Binder mutations against an anti-anti-sigma factor from Micromonospora

The target is a Micromonospora anti-anti-sigma factor: MFSIRSSGAGLAPRTLHLSGELDMAVSGHLRDAVERTLAATSTQWLIVDLQDTTLIDSGAVKEFVDVHRFAARQGRVLILHNANGIVAEVLRVTGVAATLGRPANRPTGTIYGSPTGR

The first working design is a 94-residue minibinder: SERGREVIEIAKDVFGGRPGDPEAYRRFREDLRRLAKEYLTPEEDIREFRDVIGRAEELIRLFAPLADRPSIRRDIRFYRRAVRDTKEILREAQ

Here is the predicted structure of the unmutated complex.
Amino acid sequence: MFSIRSSGAGLAPRTLHLSGELDMAVSGHLRDAVERTLAATSTQWLIVDLQDTTLIDSGAVKEFVDVHRFAARQGRVLILHNANGIVAEVLRVTGVAATLGRPANRPTGTIYGSPTGR
Amino acid sequence: SERGREVIEIAKDVFGGRPGDPEAYRRFREDLRRLAKEYLTPEEDIREFRDVIGRAEELIRLFAPLADRPSIRRDIRFYRRAVRDTKEILREAQ
């Protein structure tokens, strides 16, 4: 079971908060949330916050790649943030953390996928 | 090389998620076999290809304690098959 909640206003990057266990059931739901968020703002960055995500299987990993490509086709960057535990390990091993973008000018070490980070 | 990097990216795509369509995996495997024979020749590309296989093996180990979940069991079966096939492709390309 999972949930998706959005936050952010004004000049702040929009954030989608994913909670729970992500599997193939996330497909479509995440894509729709990304589409709505990108339609509601012109900011280049969309943050996907995984602090409360407890599990991710290969189907959900593929969906992250697919929505990242969707955002990129519109000149936007989808950034994964706050992955921890088994989720962080899966994203590192699959290479997804290295493939997804990083926030520019952010002094945090919470973005996965940047072994050559700043 | 540019074509060698394409081979690496194709392998990463397979290990980036289990396809829902079994025919998609078969097509990918045959494309990878053909392209690896032709283009997987520089030593650094071969090392990177081996690294992709190794990461998939690590993923199997990460998933093993969670095999009581059906979707994780399906992932483990898929990655074991994909690792076996991809190792064979690497041997054939050398």

All structures and outcomes here are computed predictions, and none has been checked by experiment.

Problem: L59, in helix 3 of the binder, rests against the target's V90, V93 and T94. What does L59Q do?

Solution: Predicted affinity falls sharply, and the working design keeps L59. The model cannot place the mutant reliably, so its contacts are unknown. A polar amide probably suits this largely nonpolar patch poorly.

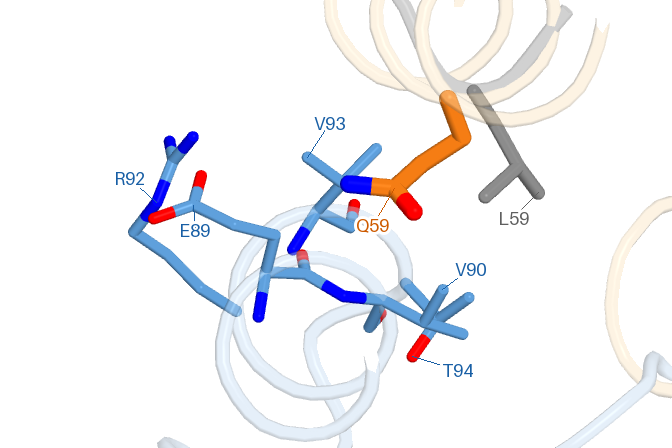
L59Q beside target V90, V93 and T94, with the old side chain in gray, the new one in orange and target residues in blue. In every panel, a dashed line is a polar contact in that particular model; some don't hold up in repeat predictions, and the text doesn't count them.

Problem: L59I offers the same three target residues an isomer of leucine. How does this design compare?

Solution: It is less likely to bind, by the model, and is set aside. Its placement is uncertain, but isoleucine branches closer to the backbone, which suggests that shape matters here as well as hydrophobicity.

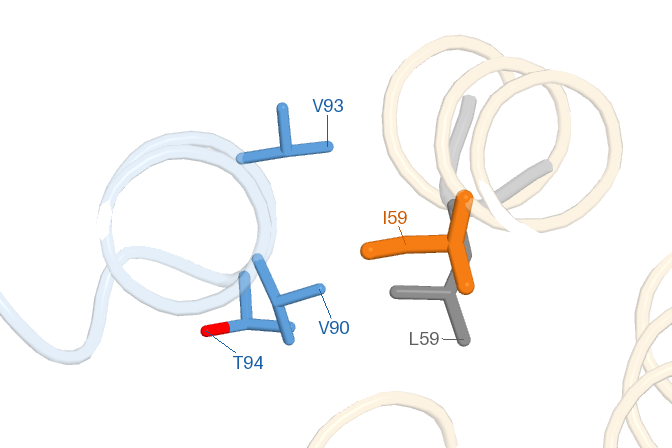
L59I with target V90, V93 and T94.

Problem: The binder's loop residue R69 forms a salt bridge with target E21 and lies against target L55. What follows from R69N?

Solution: Predicted binding is about unchanged, and R69 stays. The binder shifts, N69 only grazes E21, and binder L59 loses its contact with target V93. The salt bridge appears dispensable, at least with asparagine in this position.

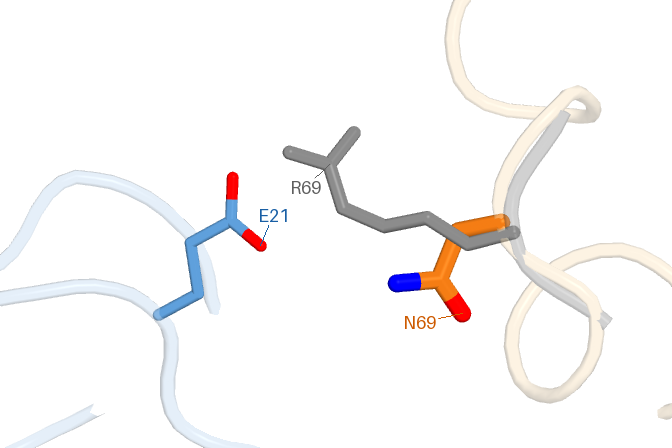
R69N near target E21.

Problem: R55, in binder helix 3, leans on target V93. What is the effect of R55I?

Solution: The mutation is computed to be unfavorable and is dropped. No dependable arrangement emerges to explain why. Arginine's long, flexible chain may reach the target in a way that the shorter isoleucine cannot.

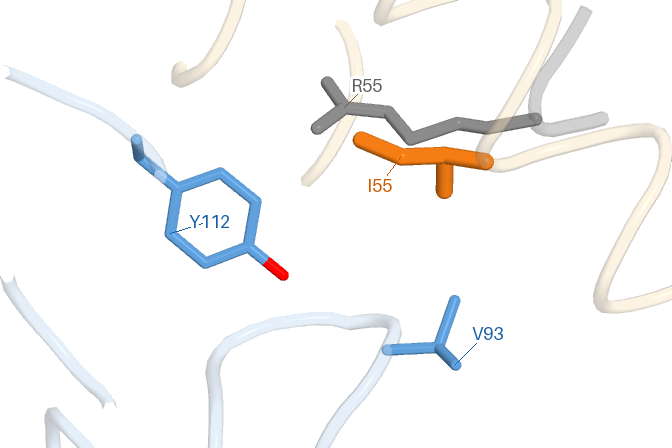
R55I with target V93 and Y112.

Problem: L59F puts an aromatic ring where the binder's leucine meets target V90, V93 and T94. How does the prediction respond?

Solution: This design is far less likely to bind, by the model, so L59 remains. The complex is too uncertain to yield contacts. The ring is plausibly too bulky for a site that favors leucine over glutamine and isoleucine as well.

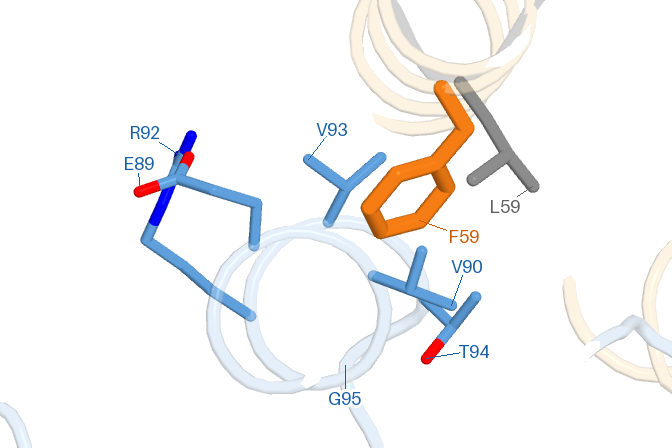
L59F among target V90, V93, T94 and their neighbors.

Problem: One helical turn along, binder L62 lies against target E89. What happens with L62V?

Solution: The mutation is predicted to impair binding and is not kept. The model settles on no clear binding position. Valine is shorter and less suited to helices than leucine, and either property could be responsible.

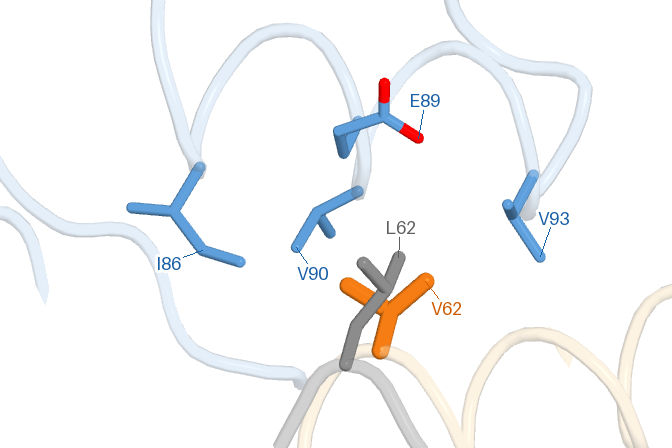
L62V with target I86, E89, V90 and V93.

Problem: R69A puts a methyl group in place of the binder side chain that touches target E21 and L55. Does predicted affinity change?

Solution: Predicted affinity falls, and R69 is retained. The mutant's contacts cannot be assigned with confidence. Since asparagine is tolerated, the loop may need a polar side chain, or simply one larger than alanine, more than it needs a positive charge.

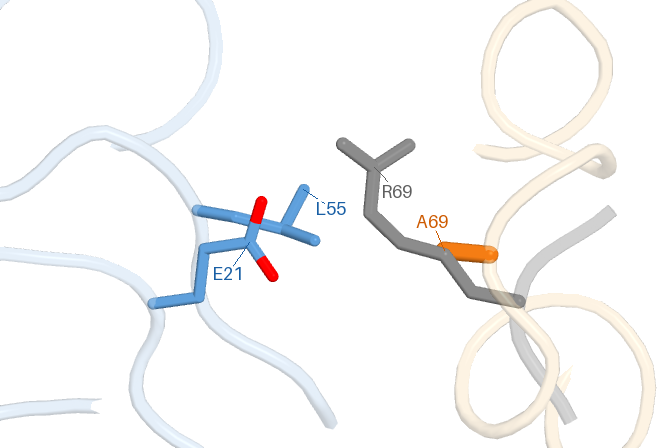
R69A with target E21 and L55.

Problem: F15, in binder helix 1, only brushes target T94. How does F15D fare?

Solution: The change is computed to be unfavorable, leaving F15 in place. There is no trustworthy model of the mutant complex, and the faint original contact explains little. A charge in place of the ring may disturb the binder's own packing.

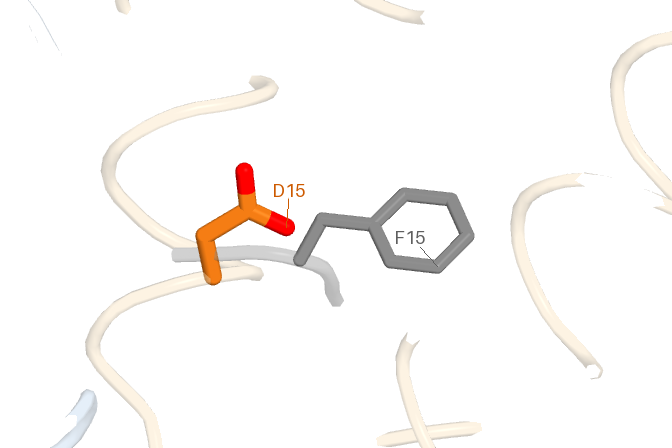
F15D, with no target residue close enough to be drawn.

Problem: Binder L62 touches target E89, binder L66 skims target L55 and I86, and binder R69 meets target E21 and L55. What does L62F+L66A+R69E do?

Solution: The combination is predicted to impair binding severely, and none of it is carried forward. The binder cannot be positioned reliably. Repulsion between E69 and target E21, crowding by F62 and lost nonpolar surface at A66 are all possible, but their effects cannot be separated.

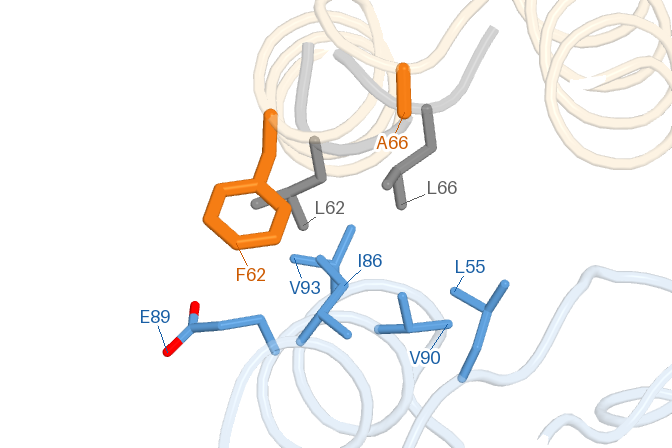
The L62F and L66A mutations with target L55, I86 and E89.

Problem: The binder's loop residue L66 makes only glancing contact with target L55 and I86. What comes of L66F?

Solution: Predicted affinity rises greatly, and this becomes the working design. F66 now packs against both L55 and I86. The larger ring probably fills space that leucine leaves open, burying nonpolar surface on both partners.

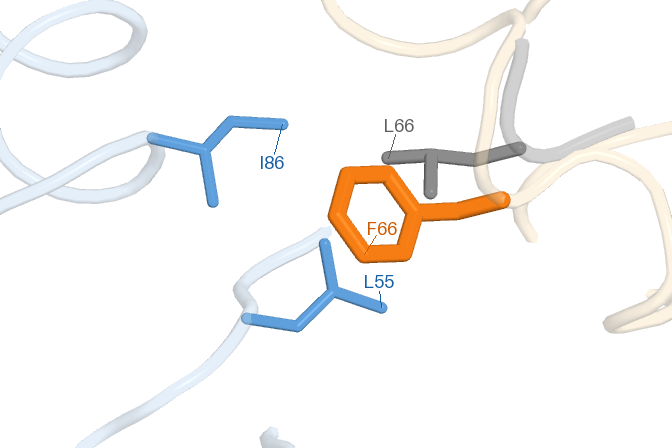
L66F with target L55 and I86.

Problem: R27, in binder helix 2, has no consistent contact with the target. Does R27L make a difference?

Solution: The mutation is computed to be roughly neutral and is not adopted. Although the binder shifts, L27 finds no lasting partner either, which may be why the swap matters so little.

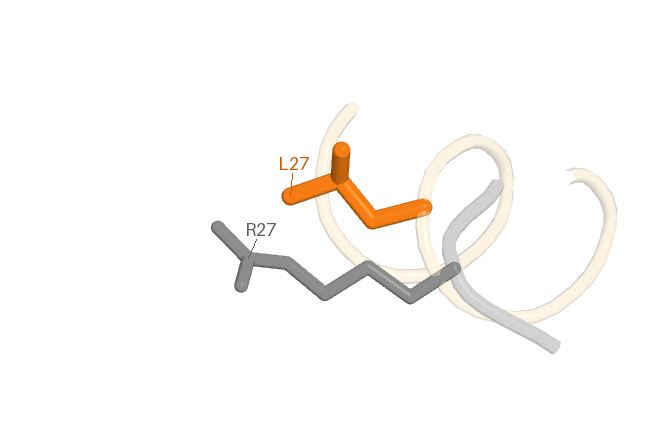
R27L, with no target residue near enough to show.

Problem: E58, in binder helix 3, sits near the like-charged target E89, forms a salt bridge with target R92 and touches target V93. What is the net effect of E58W?

Solution: The design is less likely to bind, by the model, and E58 stays. The binder moves, and W58 keeps only the V93 contact. Losing the salt bridge may cost more than relieving the repulsion gains, though tryptophan's bulk could also contribute.

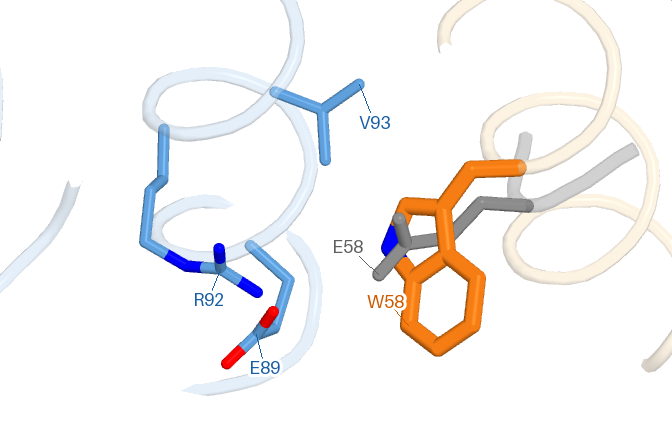
E58W with target E89, R92 and V93.

Problem: I8, in binder helix 1, makes no persistent contact with the target. What does I8S do?

Solution: It is predicted to improve binding and joins L66F in the working design. S8 has no regular target partner either, but the binder repositions: its F15 now rests on target T94, and its R55 hydrogen-bonds to the T94 backbone. The benefit seems indirect, and the contacts do not show how serine brings it about.

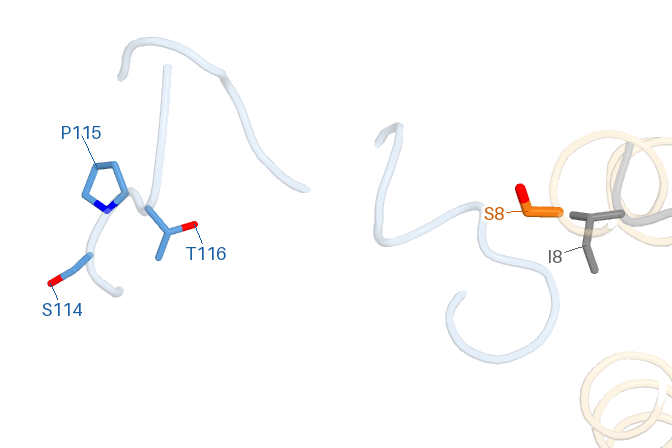
I8S with target S114, P115 and T116.

Problem: Where binder helix 1 runs into a loop, G16 lightly touches target K62 and V65, G17 grazes target S58 and K62, and R18 lies against K62. How does G16F+G17I+R18D compare?

Solution: The set is computed to be favorable, and all three mutations enter the working design. F16 packs against target V61, V65 and V96, I17 meets target Y112, and D18 stays against K62. As the binder shifts, its I10, D13 and F28 also reach Y112, while its R55 stops packing against target V93. Added nonpolar burial and an acid near lysine are plausible reasons, but no single mutation can take the credit.

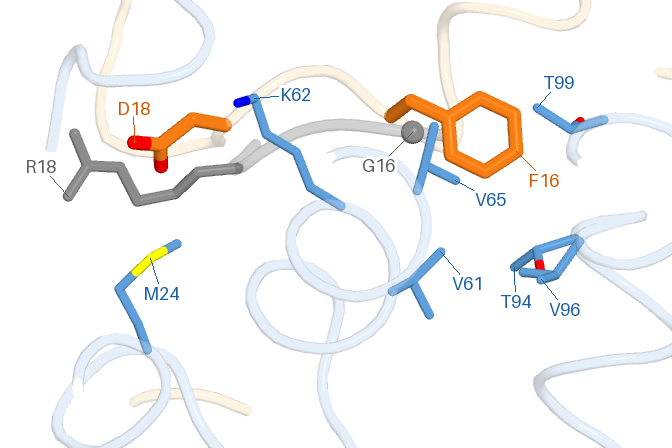
The G16F and R18D mutations with target V61, K62, V65 and V96.

Problem: Binder F16 now contacts target V61, V65 and V96. What happens with F16L?

Solution: Predicted affinity falls, so F16 is kept. Of the three valines, L16 reaches only V65. Binder R55 regains its packing with target V93, but binder I10 loses target Y112, and binder L62 loses target I86 and V93. The ring seems to span this patch better than leucine can.

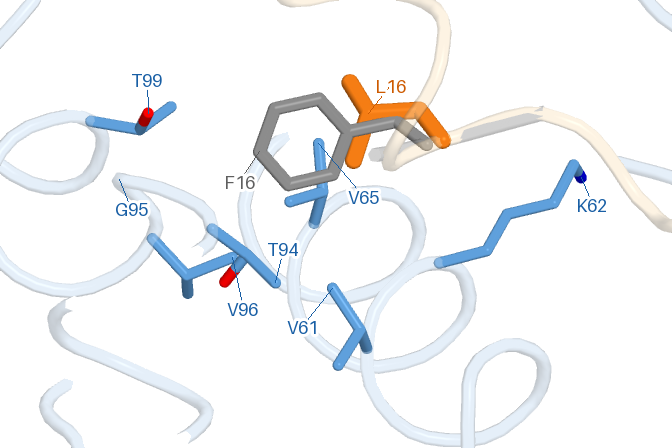
F16L with target V61, V65, V96 and nearby residues.

Problem: Binder I17 rests on target Y112, binder F63 on target D57 and V90, and binder F66 on target L55 and I86. What results from I17L+F63I+F66W?

Solution: The design is about as likely to bind, by the model, and the working design stands. W66 keeps both partners, L17 leaves Y112 and just brushes target S58 and K62, and I63 scarcely reaches V90. Binder S71 gains packing with target D57, while binder L62 and Y79 lose target I86 and S58, respectively. Gains and losses may cancel, so no mutation is shown to be neutral alone.

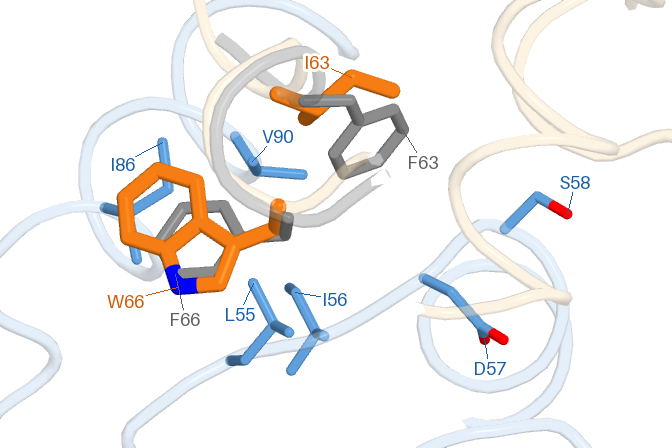
The F63I and F66W mutations with target L55, D57, I86 and V90.

The best design overall carries I8S+G16F+G17I+R18D+L66F and is far more likely to bind than the starting design, by the model: SERGREVSEIAKDVFFIDPGDPEAYRRFREDLRRLAKEYLTPEEDIREFRDVIGRAEELIRLFAPFADRPSIRRDIRFYRRAVRDTKEILREAQ

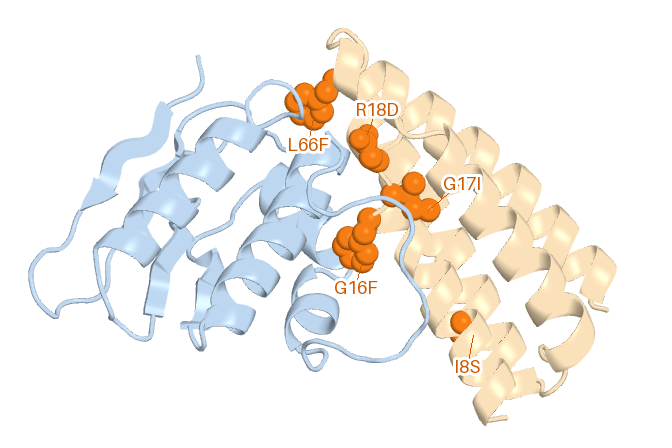
The whole final complex, with the target in pale blue, the binder in pale orange and side chains that differ from the start as orange spheres.

The predictions favor a binder that covers this target's nonpolar patches with side chains of matching size and shape. Leucine at binder position 59 suits target V90, V93 and T94, supported by leucine at 62. Phenylalanine at binder position 66 covers target L55 and I86, and another at 16 spans target V61, V65 and V96. Binder I17, on target Y112, and D18, beside target K62, are favored only as part of a group, while serine at 8 appears to help indirectly.

Around these patches, the predictions favor polar binder residues: glutamate at 58 for target R92, arginine at 55 for the backbone of target V93 and T94, and arginine or asparagine at 69 near target E21. They argue against glutamine, isoleucine or phenylalanine at binder position 59, valine at 62, leucine at 16, aspartate at 15, isoleucine at 55, tryptophan at 58 and alanine at 69. Extra bulk is expected to help where nonpolar target surface lies uncovered, but not where a side chain already fits.